# Reading a minibinder interface, one mutant at a time

An arginine projects from a helix of the flavin-nucleotide-binding protein from Rhodococcus, placing a positive charge beside a phenylalanine and a leucine. This protein is the target of an 86-residue minibinder.

Target sequence: MTDRGGTASIGAMSDRTRLTRKPERGTDDPAVLHRLLDEARIAHVGFVREGSPVVLPMAMGRDGDRLLLHGSTGAGMFLAARSGIEVSVAVTHLDGLVFARSAFDHSMNYRSAVLFGVATPVAPGEKEHALKVVTEHLIPGRWDEVRSPTPKELAATTVLEVPLTEVSVKVRAAGPGEDAGDGEDHSVWAGVVPLRTVADDPIPSPITGSSTALPRSVRAFL

Starting binder: MDYNYDNADEIVAKMDEEDLVDALVAEYMTLLELEKLRKERAEKGDSPERDRRIRELEALLAYLSALITRYFKRMVREGIELENIR

All structures and binding effects here come from a structure prediction model, not from experiments. Each mutant is built on the best design so far, and its mutations, always in the binder, carry forward only if it comes out ahead.

## 1. I68M/R86T

What happens with methionine in helix 3 and threonine at the binder's end?

The mutant comes out far behind in the prediction, with no reliable placement. Originally, binder Ile68 rests against target Arg82, while binder Arg86 meets target His70 and forms backbone hydrogen bonds with Ala156 and Thr158. Either mutation could be responsible.

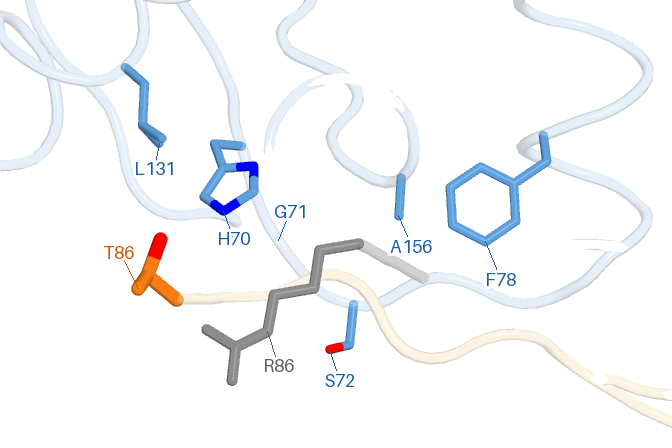
R86T overlaid on the earlier pose near target His70 and Ala156, with the old side chain gray, the new orange and target residues blue. These views use one predicted model apiece and draw its polar contacts as dashes; the text follows the consensus of the predictions, so the two can differ.

## 2. E27L/R86F

How do hydrophobic replacements for two charged residues fare?

They fall far behind, and the model cannot dock the binder confidently. Leucine cannot reproduce the salt bridge from binder Glu27 to target Arg82, a plausible cost, though the terminal phenylalanine may also contribute.

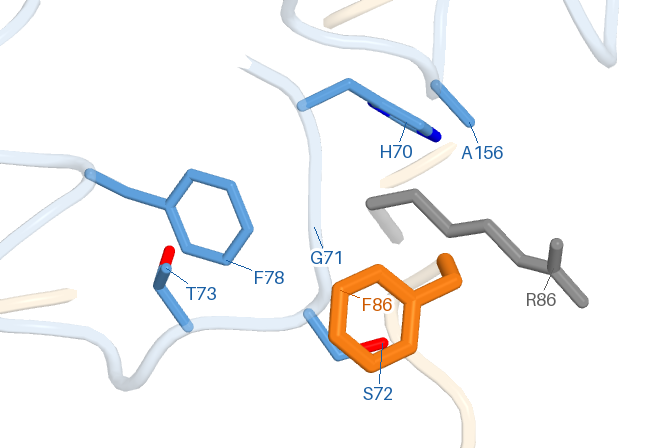
R86F overlaid on the earlier pose near target His70 and Phe78.

## 3. L24Q/S65W

What do glutamine in helix 2 and tryptophan in helix 3 do?

The prediction puts them behind, with the pose uncertain. Both original residues only graze target Arg82, so added bulk or polarity may disturb its surroundings.

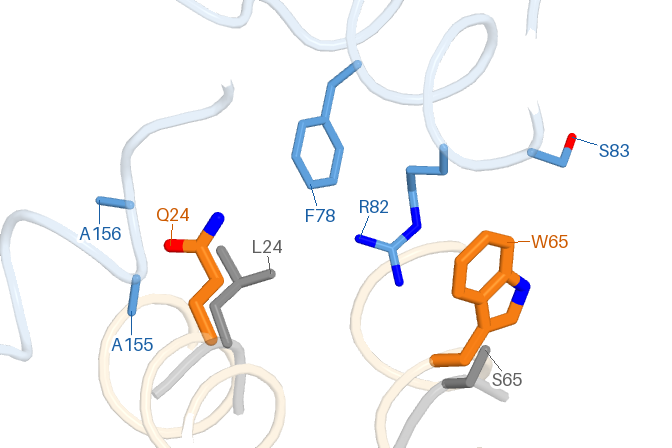
L24Q/S65W near target Arg82 and Ala155.

## 4. L24G/E27N

What follows from shortening two helix 2 residues?

This mutant lands far behind, without a dependable pose. Asparagine lacks the charge to pair with target Arg82, and flexible glycine may destabilize the binder's helix.

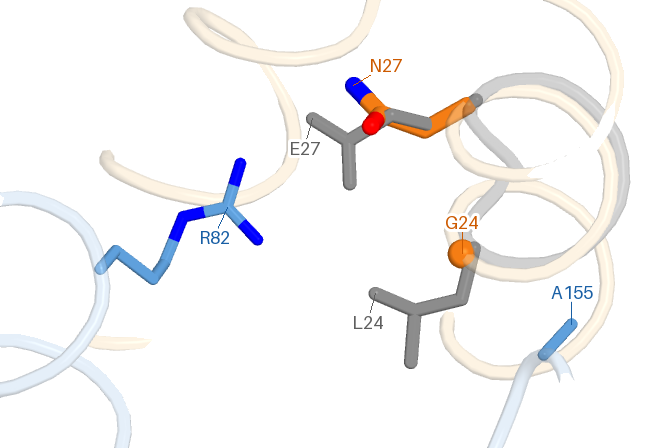
L24G/E27N overlaid on the earlier pose near target Arg82 and Ala155.

## 5. F72D/M75Q

How does a more polar helix 3 compare?

It trails by a wide margin and has no convincing placement. Binder Phe72 normally lies against target Phe78, Leu79 and Arg82, and binder Met75 against target Ala75. Burying aspartate in this largely greasy patch is probably costly.

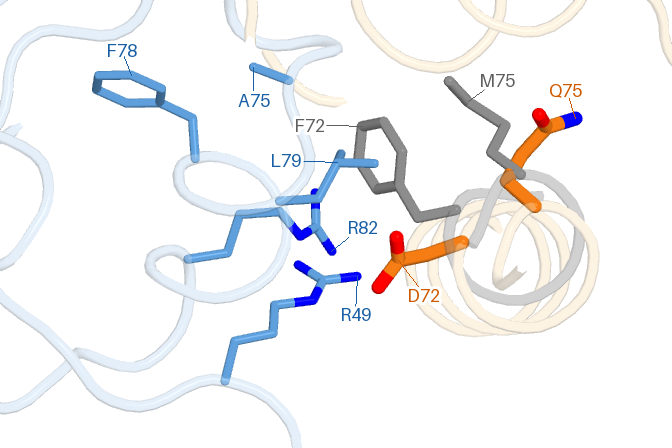
F72D/M75Q near target Ala75, Phe78, Leu79 and Arg82.

## 6. L24I/M29R

Where do isoleucine and arginine in helix 2 leave the design?

It comes out behind. Binder Ile24 remains peripheral, but Arg29 loses methionine's contact with target Pro151, whose ring may prefer a nonpolar partner. Binder Ile85 also parts from target Ala156.

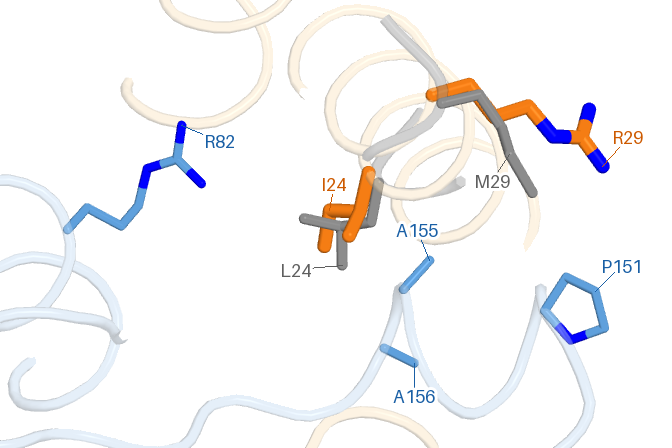
L24I/M29R near target Pro151 and Ala155.

## 7. N84Y/R86Q

What do tyrosine and glutamine do in the binder's tail?

They come out ahead in the prediction and are kept. Binder Tyr84 settles against target Ala156, which asparagine only brushed, while Gln86 preserves the contact with target His70 and both backbone hydrogen bonds. The ring's added packing may explain the gain, though neither mutation is tested alone.

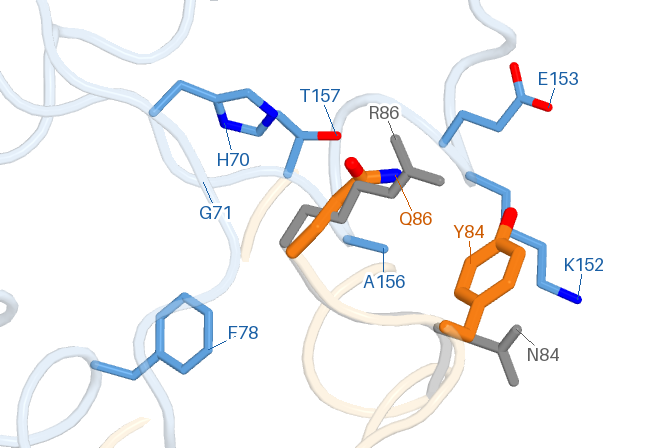
N84Y/R86Q near target His70, Lys152 and Ala156.

## 8. E27Q/E35I

What if two helix 2 glutamates become uncharged?

The mutant drops far behind, with no trustworthy pose. Glutamine cannot form the salt bridge to target Arg82, and isoleucine's side chain cannot replace binder Glu35's hydrogen bond to the backbone of target Gly125. Both losses may matter.

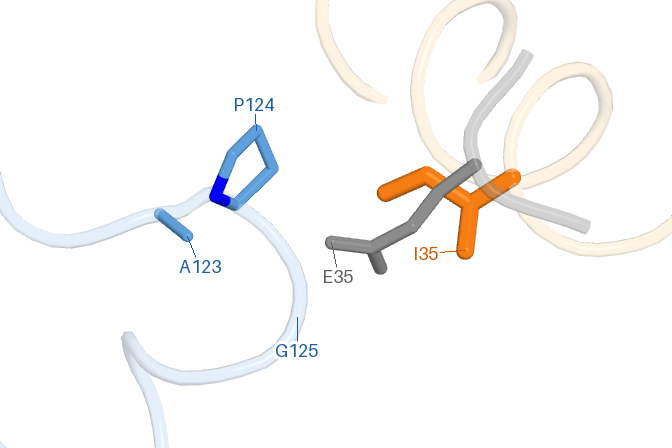
E35I near target Ala123, Pro124 and Gly125.

## 9. T69D/K73A

How do aspartate and alanine in helix 3 fare?

They finish behind. Binder Asp69 gains a salt bridge to target Arg82, but Ala73 scarcely reaches target Leu79, and binder Gln86 loses its backbone bonds and its contact with target His70. The loosened tail may outweigh the new charge pair.

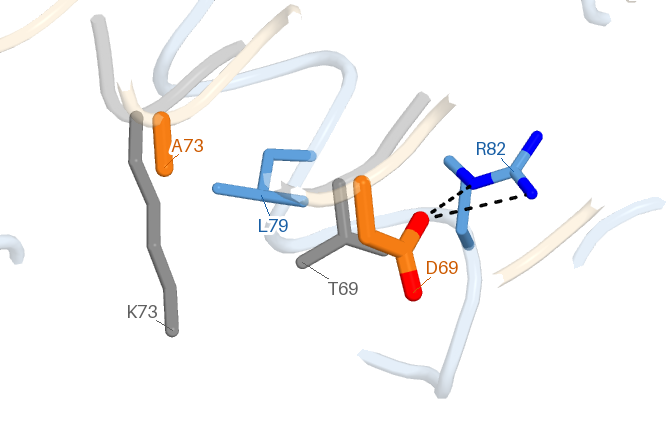
T69D/K73A near target Leu79 and Arg82.

## 10. E35Q/F72Y

What comes of two conservative substitutions?

The prediction places them behind. Binder Gln35 gives up the hydrogen bond to target Gly125 and the packing against Pro124. Binder Tyr72 keeps most of phenylalanine's neighbors but loses target Ala75. Either loss could account for the result.

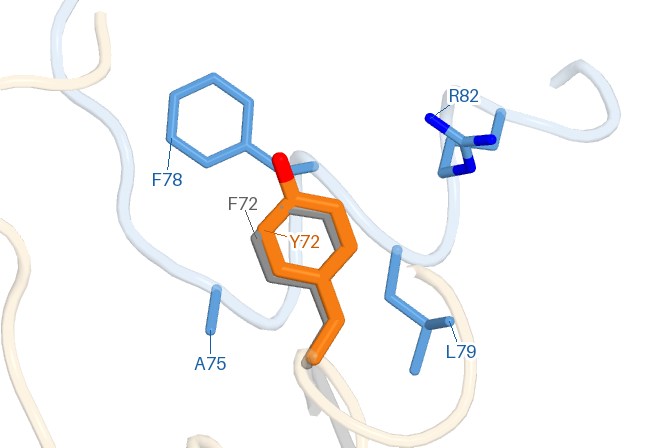
F72Y near target Ala75, Phe78, Leu79 and Arg82.

## 11. K73A/M75A

What if two long side chains in helix 3 become alanines?

This mutant comes out far ahead, and both mutations carry forward. The alanines make little contact themselves, but binder Thr69 now reaches target Arg82, and binder Leu82 meets target Ala75 and Phe78. Trimming may let these neighbors seat more closely. K73A also appears in mutant 9, so it does not guarantee a gain.

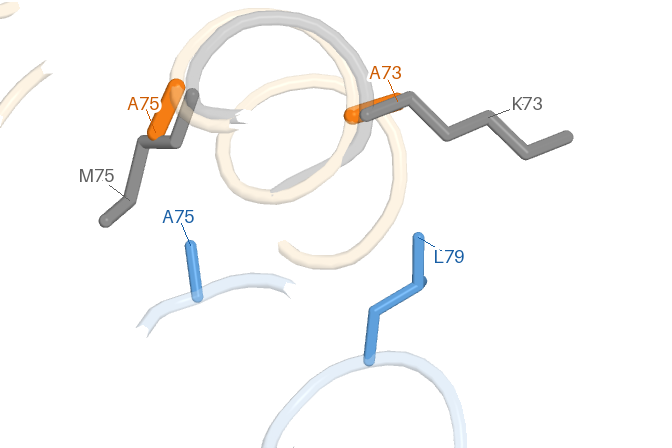
K73A/M75A near target Ala75 and Leu79.

## 12. A23L/I85V

How does a larger residue in helix 2 combine with a smaller one in the tail?

The pair moves ahead and is retained. Binder position 23 makes no lasting target contact before or after. Binder Val85 keeps target Phe78 but loses Ala156, while binder Gln86 gains target Ser72. These contacts do not clearly explain the improvement.

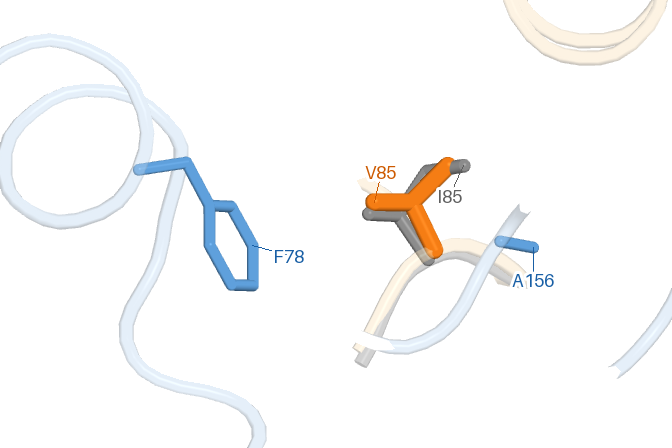
I85V near target Phe78 and Ala156.

## 13. E27Q/Y28F

What happens when helix 2 sheds a charge and a hydroxyl?

The design falls far behind and cannot be placed reliably. Binder Tyr28 normally hydrogen-bonds to the backbone of target Pro124, which phenylalanine's ring cannot do. Yet every mutant replacing binder Glu27 trails badly, so the hydroxyl's own worth remains unclear.

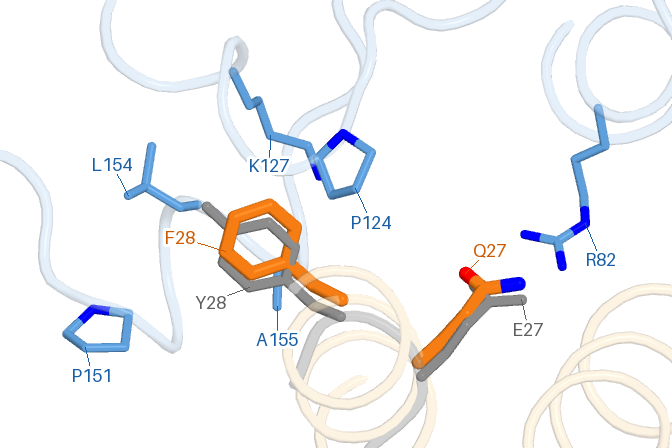
E27Q/Y28F overlaid on the earlier pose near target Arg82 and Pro124.

## 14. V25F/V76Y

What do aromatic rings do in place of two valines?

The prediction is about level, so neither is kept. Binder Phe25 adds target Pro151, and binder Tyr76 trades target Ala75 for Arg49 and Gly76. Meanwhile, binder Met29 and Tyr84 lose target Pro151 and Lys152, respectively. Gains and losses appear to cancel.

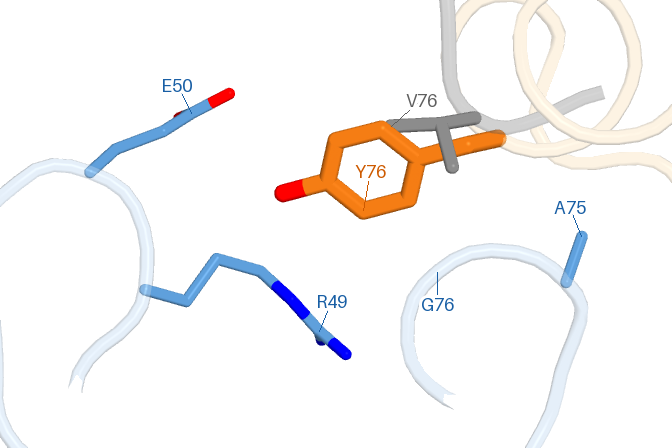
V76Y near target Arg49, Ala75 and Gly76.

## 15. Y28V/T69V

How does valine serve at both of these helical positions?

It comes out far behind. Binder Val28 loses the hydrogen bond to target Pro124 and the packing against Lys127 and Leu154, while binder Val69 loses target Arg82. Binder Met29, Glu35 and Tyr84 lose contacts too, suggesting a wider loosening.

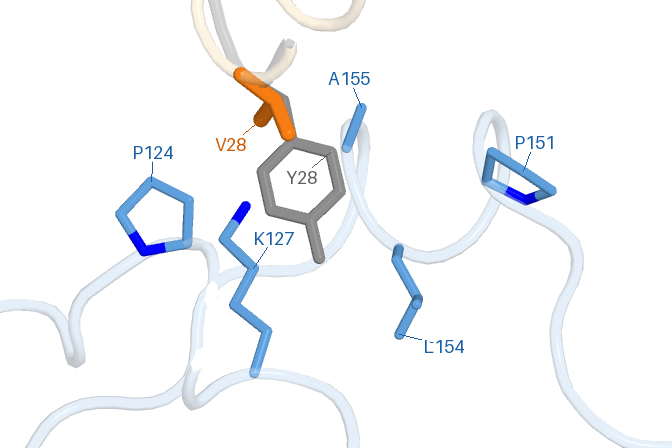
Y28V near target Pro124, Lys127 and Leu154.

## 16. M29W/L32V

What if one helix 2 residue grows while another shrinks?

The mutant ends up behind. Binder Trp29 still meets target Pro151, but Val32 hardly reaches target Pro124. Binder Tyr28 loses target Lys127, and binder Glu35 its bond to target Gly125, perhaps because the helix shifts.

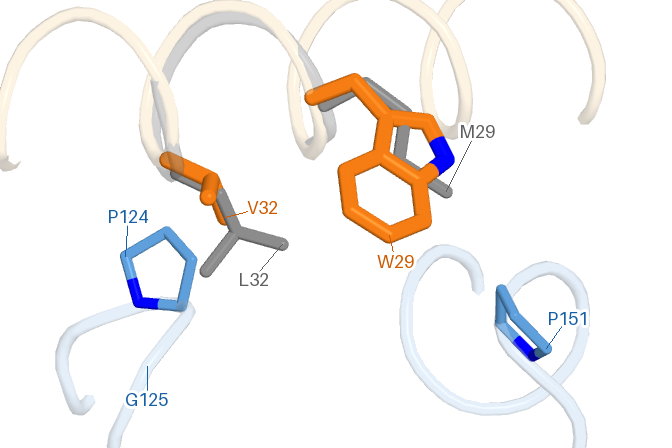
M29W/L32V near target Pro124, Gly125 and Pro151.

## What this target wants

The best design overall is mutant 12, which carries A23L/K73A/M75A/N84Y/I85V/R86Q. It comes out far ahead of the start, with a confidently predicted interface.

Final binder: MDYNYDNADEIVAKMDEEDLVDLLVAEYMTLLELEKLRKERAEKGDSPERDRRIRELEALLAYLSALITRYFARAVREGIELEYVQ

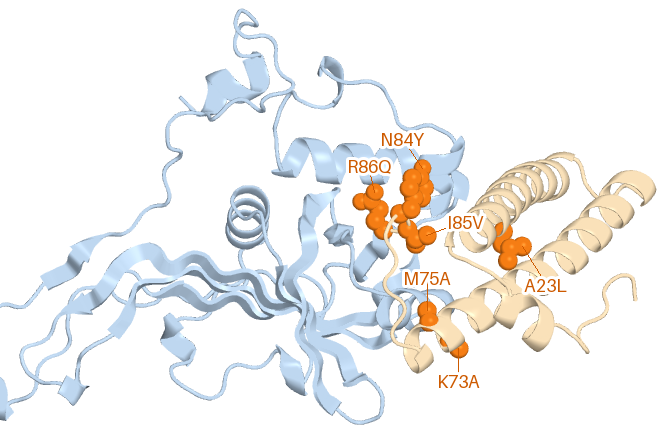
The final complex, with the target pale blue, the binder pale orange and side chains that differ from the start as orange spheres.

Because the mutations come in pairs, preferences at single positions are inferences. On binder helix 2, the predictions favor glutamate at 27 for target Arg82, tyrosine at 28 and leucine at 32 for target Pro124, a nonpolar residue at 29 for target Pro151, and glutamate at 35 for the backbone of target Gly125.

On helix 3, they favor phenylalanine at 72 against target Phe78 and Leu79, threonine at 69, and small residues at 73 and 75 together. In the tail, they favor tyrosine at 84, a compact hydrophobic residue at 85, and glutamine at 86, its backbone paired with target Ala156 and Thr158.

The predictions argue against neutralizing binder Glu27 or Glu35, shrinking Tyr28, putting a charge at 72, or adding a contact at the expense of the tail's backbone bonds.